# Editing a minibinder against a cyclic nucleotide-binding domain protein

Our target is a cyclic nucleotide-binding domain-containing protein from the Bacteroidota/Chlorobiota group.

Target sequence: MENLKRALSFGGILGEGDIEEITADFTVHHLKPGQHFITPGEVSGQLAFVDEGVFRIYVTNDEQEEATRYFMRKNQFMMDIDCFYNHRPAESGVQAVTEARLLITQRDEWLRSSERIPKLFILTKTLTEMALINKIKDNDFLHFGTAKQRYLEFMKRYPDLALSVPQQYIASYLQITPQSLSRIRREAVNHHP

The site is mostly helical. It runs from the target's Leu111 to Asp140, mixing hydrophobic and charged side chains, with a neighbouring patch around Ile81 and Tyr85. We start from a 63-residue binder that lays two helices against it.

Starting binder: MSYKKKLKILRKLSAKFSKKMKKVFKGDGDPKKMEKILKKFMEKAQRIIDRDEDDEEELEEEE

Computed backbone of the complex, before any changes:
Amino acid sequence: MENLKRALSFGGILGEGDIEEITADFTVHHLKPGQHFITPGEVSGQLAFVDEGVFRIYVTNDEQEEATRYFMRKNQFMMDIDCFYNHRPAESGVQAVTEARLLITQRDEWLRSSERIPKLFILTKTLTEMALINKIKDNDFLHFGTAKQRYLEFMKRYPDLALSVPQQYIASYLQITPQSLSRIRREAVNHHP
Amino acid sequence: MSYKKKLKILRKLSAKFSKKMKKVFKGDGDPKKMEKILKKFMEKAQRIIDRDEDDEEELEEEE
């Protein structure tokens, strides 16, 4: 719970007593690679904090092809906005790609805490805005460059993800084939005579 | 859509959120009004991310 308490302490917006009350609503959940936090089509009223591990967020196109949109990792919060606020089926899947540990609370518990602690609405917005800025910046290189340039930039920005995430999901995220990624990785290793 | 356009849109949403939320805090402090303001921010912000994968022209029209 220490990572969650630290995350909730951002900006000094909440007091320690409030953080303790909010944290008490979270329970620990372990996931293996391949297990879902949110399955597409599911209606989930859950908010999760990633205590350890990596998740991918993916969608499926009309041809049943999966596209990895982005990754979520340690110290980030996850929810599906339509599920959480509108009780609608999830359009995206949220799946562990490593061993993972989530701290999870329910929609009703979070909303009751927000009503008791109105500054939690401010913290929620602040954390969401920070995550969005990072995602917008993180995806800028996907619109430019060759497959090799995109891979090299990914390696530079996210060496932790490059080491922990299976190559098939990295290829999906970079919008290249697994075969192209394998070739690019081999060329980088074999550059030395 | 360029990342600069997305950041501009997010900045506008953030300013609108802050203005509306300050009014509620100074007023009756109604948590239901606060929830509506946050929900609207979250929904519009999610559309910024989702459009990056679909169609840049649609994102420009919803400003």
């Amino acid at each position: 719970m220490e990572n969650l308490k630290r995350a909730l302490s951002f900006g000094g917006i909440l007091g320690e007593g409030d953080i303790e009350e909010i944290t008490a609503d979270f329970t620990v959940h372990h996931l293996k690679p391949g297990q879902h936090f949110i399955t597409p089509g599911e209606v989930s009223g859950q908010l999760a904090f990633v205590d350890e591990g990596v998740f991918r967020i993916y969608v499926t196109n009309d041809e049943q092809e999966e596209a990895t949109r982005y990754f979520m990792r340690k110290n980030q919060f996850m929810m599906d906005i339509d599920c959480f606020y509108n009780h609608r089926p999830a359009e995206s899947g949220v799946q562990a790609v490593t061993e993972a540990r989530l701290l999870i609370t329910q929609r009703d518990e979070w909303l009751r805490s927000s009503e008791r602690i109105p500054k939690l609405f401010i913290l929620t917005k602040t954390l969401t805005e920070m995550a969005l800025i990072n995602k917008i910046k993180d995806n800028d290189f996907l619109h430019f460059g060759t497959a090799k340039q995109r891979y090299l930039e990914f390696m530079k920005r996210y060496p932790d993800l490059a080491l922990s995430v299976p190559q098939q999901y990295i290829a999906s995220y970079l919008q290249i084939t697994p075969q192209s990624l394998s070739r690019i990785r081999r060329e980088a290793v074999n550059h030395h005579p | 859509m360029s990342y600069k356009k997305k950041l501009k849109i997010l900045r506008k949403l953030s300013a609108k959120f802050s203005k509306k939320m300050k009014k509620v805090f100074k007023g009756d402090g109604d948590p239901k009004k606060m929830e509506k303001i946050l929900k609207k921010f979250m929904e519009k912000a999610q559309r910024i991310i989702d459009r990056d994968e679909d169609d840049e022209e649609e994102l420009e029209e919803e400003e």

Every structure and outcome here is computed rather than measured. Each candidate is built on the best design so far, the baseline, and compared with it.

## The helices along the target's central stretch

We begin with A45W and I49D in the binder's second helix. Ala45 grazes the target's Leu132, and Ile49 rests against it. This candidate is far less likely to bind, by the model, and has no reliable pose. Crowding by tryptophan or a charge beside the leucine could be responsible.

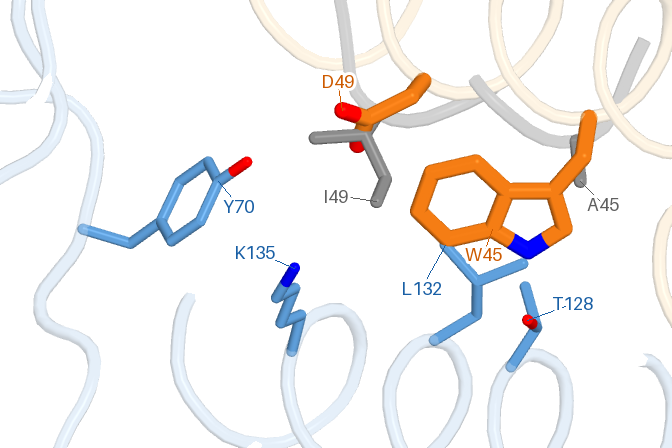
A45W and I49D laid onto the baseline pose near target Tyr70, Thr128, Leu132 and Lys135, with old side chains gray, new ones orange and target residues blue. Each close-up shows one of several predicted models, with close polar atoms joined by dashes; some don't hold up in repeat predictions, and the text doesn't count them.

Next, F41R replaces a ring that lies against the target's Lys125. The modelled interaction gets much weaker, and the binder's placement becomes uncertain. Phenylalanine can cover the hydrocarbon part of a lysine, whereas arginine probably brings an unwelcome like charge.

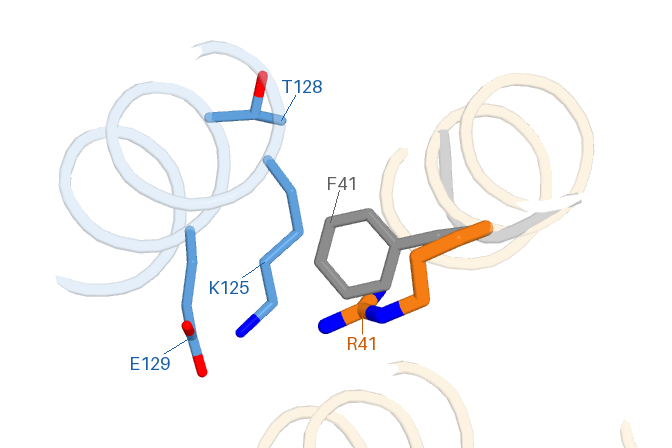
F41R laid onto the baseline pose near target Lys125, Thr128 and Glu129.

Now take L7V with E35W. The binder's Leu7 touches the target's Ile133 and Ile136, while its Glu35 meets Leu111 and Phe121, close to the like-charged Glu115. The pair is expected to reduce affinity. With no dependable pose, we cannot tell whether the shorter valine or the bulkier tryptophan is at fault.

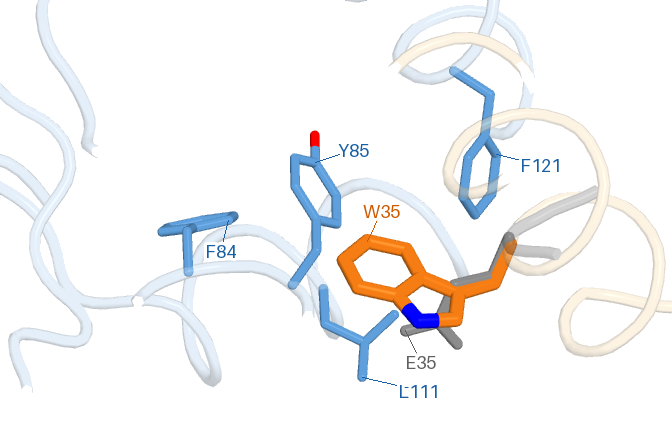
E35W with target Phe84, Tyr85, Leu111 and Phe121.

M21D changes a first-helix methionine that leans on the target's Ile122. By the model, binding becomes far less likely, and no convincing pose emerges. Aspartate is short and charged, so it is probably costly to bury against an isoleucine.

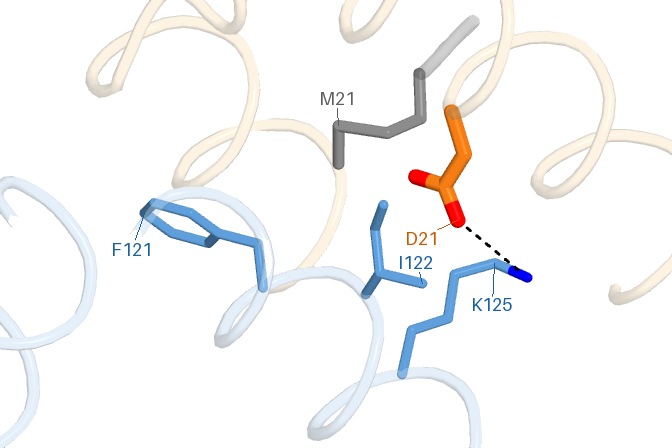
M21D with target Phe121, Ile122 and Lys125.

E35W returns, this time with M42I. The binder's Glu35 sits by the target's Leu111, Phe121 and Glu115, and its Met42 reaches Met79, Ile81, Tyr85 and Thr128. We expect a large reduction in affinity, and the pose is unresolved. Branched isoleucine may lack methionine's flexible reach, but the tryptophan is also a suspect.

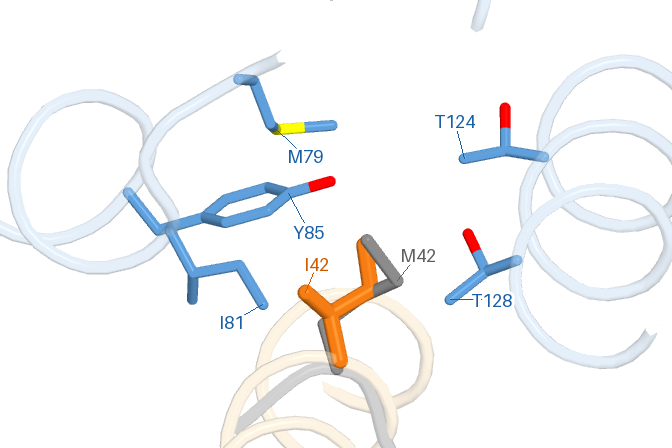
M42I laid onto the baseline pose near target Met79, Ile81, Tyr85, Thr124 and Thr128.

## The edges of the interface

D52E lengthens a binder loop residue that only brushes the target's Asn139 and His143. The modelled interaction is essentially unchanged, so we keep the starting design. Glutamate finds no lasting partner, which suggests that this position contributes little.

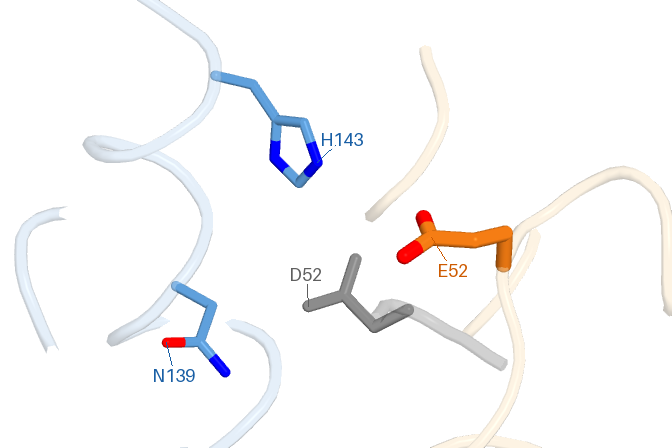
D52E with target Asn139 and His143.

At the other end of the second helix, E35H replaces the acid lying against the target's Leu111 and Phe121, near Glu115. This candidate is far more likely to bind, by the model, and becomes the baseline. Histidine keeps both hydrophobic contacts and hydrogen-bonds to Glu115. Elsewhere, the binder's Met21 shifts from the target's Ile122 to Phe121. The likely explanation is that a repulsion has become an attraction, through a ring small enough to fit.

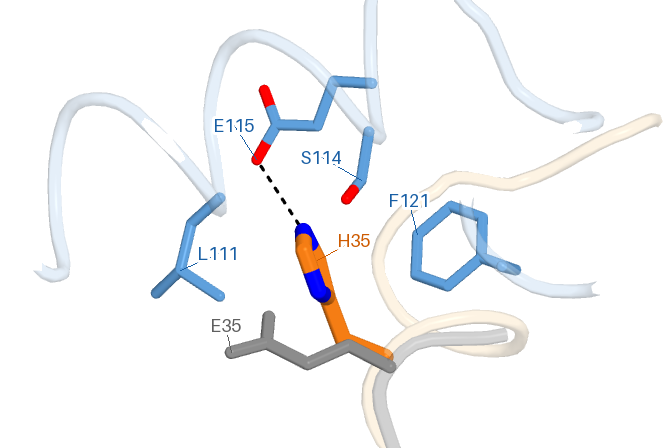
E35H with target Leu111, Ser114, Glu115 and Phe121.

F25Y adds a hydroxyl to the binder ring that rests on the target's Pro118. The modelled interaction weakens sharply. Tyrosine still touches Pro118 and also reaches Lys119, so the contacts don't explain the drop. Perhaps the hydroxyl is poorly accommodated.

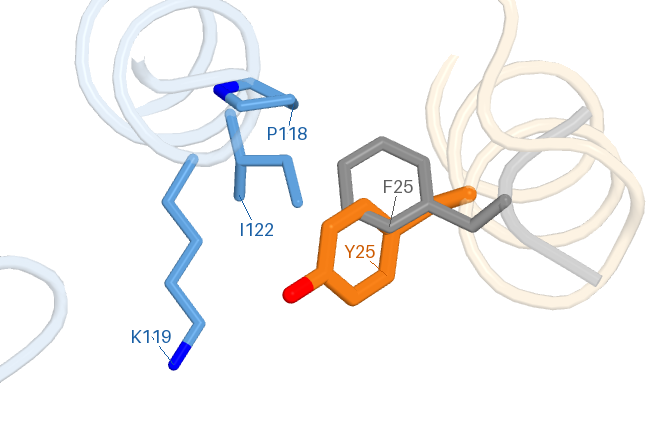
F25Y with target Pro118, Lys119 and Ile122.

Then come Y3S and G29K. The binder's Tyr3 lies across the target's Ile136, Lys137 and Asp140, while Gly29, in the loop between the helices, has no regular partner. Together they are expected to enhance affinity, and both join His35 in the baseline. Serine keeps Ile136 and hydrogen-bonds to Asp140, and the new lysine makes no stable target contact. That bond may help, but so might a change in the loop, and neither edit is tried alone.

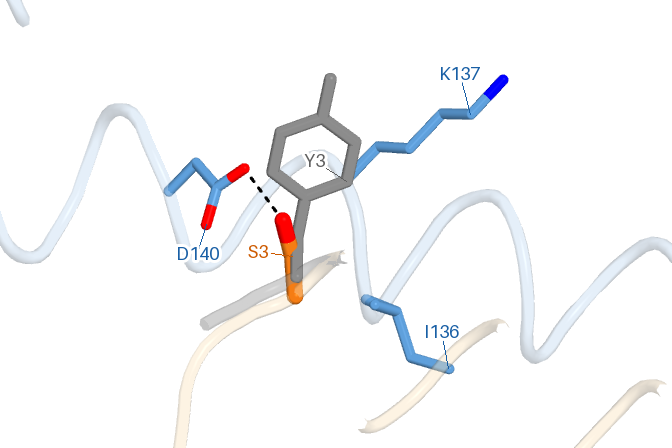
Y3S with target Ile136, Lys137 and Asp140.

R51G removes a side chain just beyond the binder's second helix, one with no consistent target contact. By the model, binding is about as likely as before, and the baseline stays. Glycine has no steady partner either, as we might expect outside the interface.

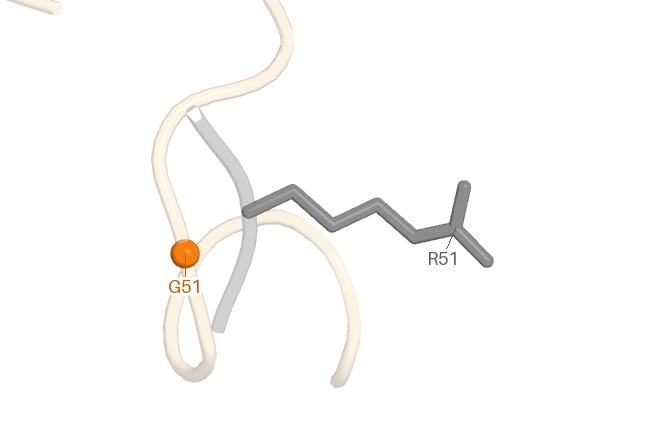
R51G, with no target residue close enough to be drawn.

K6E reverses the charge of a first-helix residue touching the target's Ile136. Expected affinity hardly moves, and we retain the lysine. Glutamate touches the same isoleucine, so this contact probably depends on the hydrocarbon stem that both side chains share.

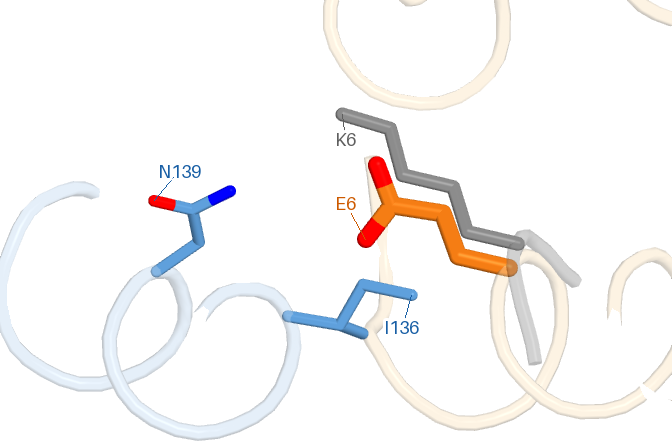
K6E with target Ile136 and Asn139.

## Across the two-helix face

Consider L10H with A45E. The binder's Leu10 lies against the target's Glu129 and Ile133, and its Ala45 skims Leu132. The modelled interaction gets weaker. Histidine keeps the old contacts, and both new side chains touch Leu132, but the binder's Leu7 loses the target's Ile133. Although hydrogen bonds appear near the binder's N-terminus, putting polar groups on this hydrophobic patch may cost more than they return.

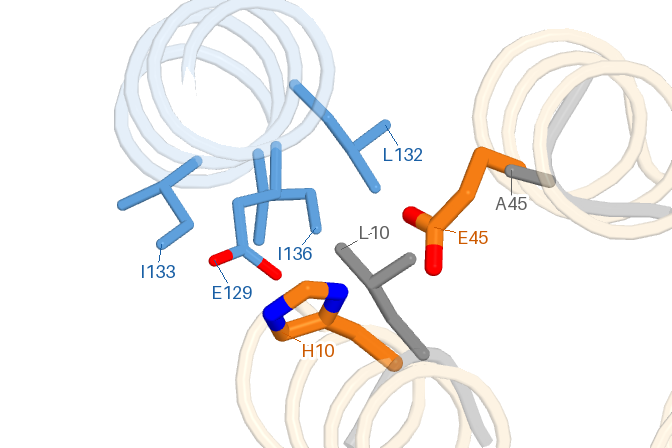
L10H and A45E with target Glu129, Leu132, Ile133 and Ile136.

F25L and M34R alter one residue in each binder helix. Phe25 now covers the target's Pro118, Lys119 and Ile122, and Met34 touches its Pro118 and Phe121. This pair is expected to reduce affinity greatly. Leucine retains only Ile122, and arginine only Phe121. Both let go of Pro118, a plausible cause, though we cannot divide the blame.

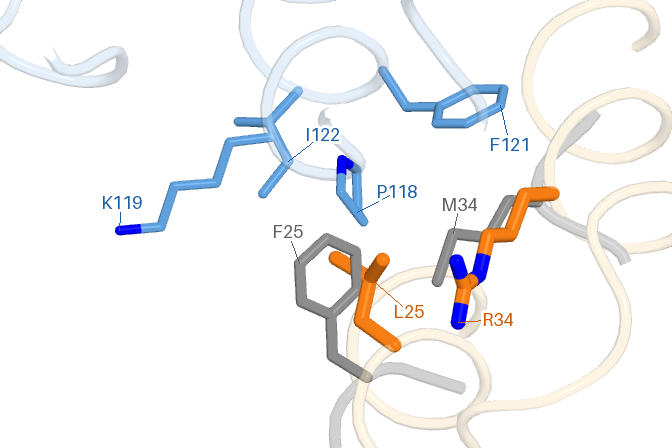
F25L and M34R with target Pro118, Lys119, Phe121 and Ile122.

S14A removes the hydroxyl from a binder serine that hydrogen-bonds to the target's Lys125 and Glu129. The candidate is much less likely to bind, by the model. Alanine keeps a backbone hydrogen bond to Lys125 but merely rests against Glu129, and the binder's Phe17 loses the target's Ile122 and Lys125. In this setting, the serine may help position the first helix.

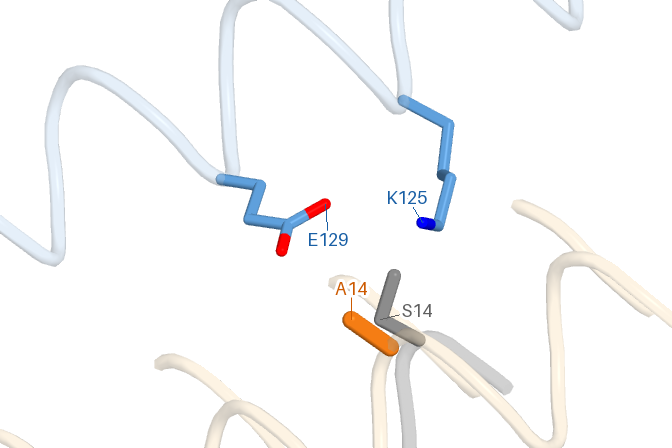
S14A with target Lys125 and Glu129.

With L10V and Q46W, one binder side chain shrinks and another grows. Leu10 touches the target's Glu129 and Ile133, and Gln46 touches its Ile81. The modelled interaction stays about level, and neither edit is kept. Valine trades its contacts for Leu132, while tryptophan holds Ile81 and adds Tyr70. Both may be tolerated, or a gain may offset a loss.

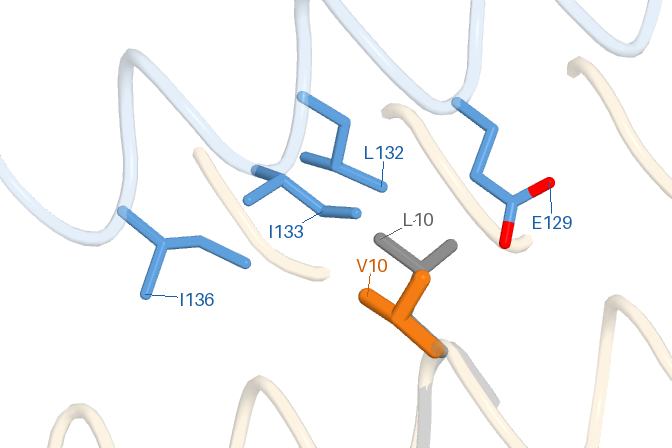
L10V with target Glu129, Leu132, Ile133 and Ile136.

Now pair H35K with D50Q. The binder's His35 contacts the target's Leu111, Phe121 and Glu115, hydrogen-bonding to the glutamate, and its Asp50 forms a salt bridge with the target's Arg69. Affinity is expected to fall. Lysine keeps only Phe121, and glutamine has no steady partner. Either loss could matter, but a positive charge at position 35 apparently does not ensure pairing with Glu115.

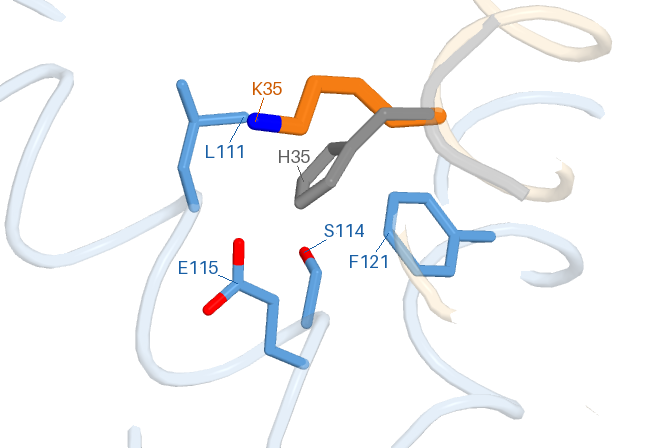
H35K with target Leu111, Ser114, Glu115 and Phe121.

S14A appears again, together with D50G. The binder's Ser14 bonds to the target's Lys125 and Glu129, and its Asp50 pairs with Arg69. By the model, this candidate is about as likely to bind as the baseline, which we keep. Alanine only grazes its neighbours and the salt bridge is gone, although the binder's Phe17 holds its contacts this time. The contacts don't explain why the pair fares so much better than S14A alone. The serine's value seems to depend on context, and the salt bridge may be dispensable.

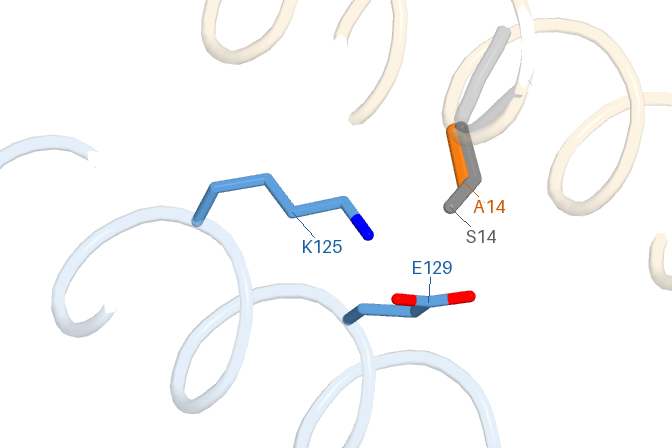
S14A, from the candidate that also carries D50G, with target Lys125 and Glu129.

F41L puts a smaller hydrophobic side chain in place of the binder ring on the target's Lys125. The modelled interaction becomes much weaker. Leucine still touches Lys125, but the binder's Phe17 loses both that residue and the target's Ile122. Since arginine also fares poorly here, the ring's shape probably matters, perhaps by supporting the first helix.

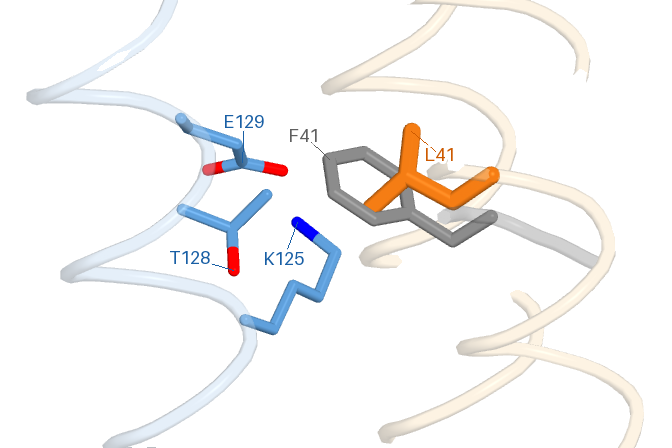
F41L with target Lys125, Thr128 and Glu129.

## The whole interface

The best design carries Y3S, G29K and E35H. It has a confidently predicted interface and is far more likely to bind than the starting design, by the model.

Final binder: MSSKKKLKILRKLSAKFSKKMKKVFKGDKDPKKMHKILKKFMEKAQRIIDRDEDDEEELEEEE

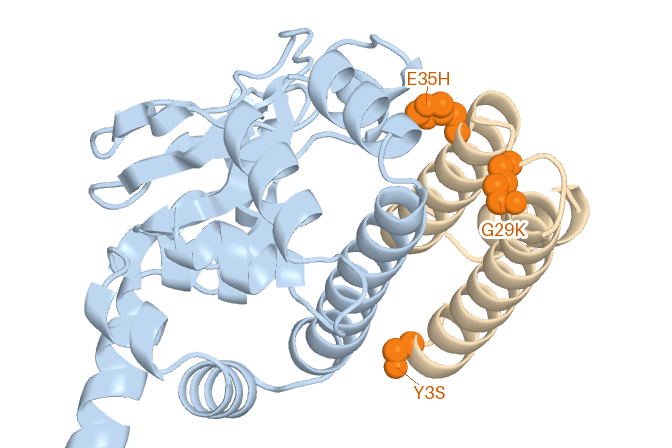
The final complex, with the target pale blue, the binder pale orange and side chains that differ from the start as orange spheres.

So what does this target want? The predictions favor a hydrophobic face along its Pro118, Phe121, Ile122 and the stem of Lys125. The binder supplies this through Phe17, Met21, Phe25, Met34, Leu38 and Phe41, with the most direct evidence for methionine at 21 and phenylalanine at 25 and 41. The binder's Leu7, Leu10 and Ile49 cover the target's Leu132, Ile133 and Ile136 between them, and its Met42 reaches Ile81 and Tyr85, though these positions are never edited alone.

Among polar contacts, the predictions favor histidine at binder position 35, beside the target's Glu115, and, depending on context, serine at 14. Serine at 3 and lysine at 29 are supported only as a pair. Binder positions 6, 51 and 52 tolerate the changes tried.

The predictions argue against an acid facing the target's Glu115, against charges in the binder's hydrophobic face, and against assuming that a similar side chain will do, since even F25Y and F41L are expected to reduce affinity greatly.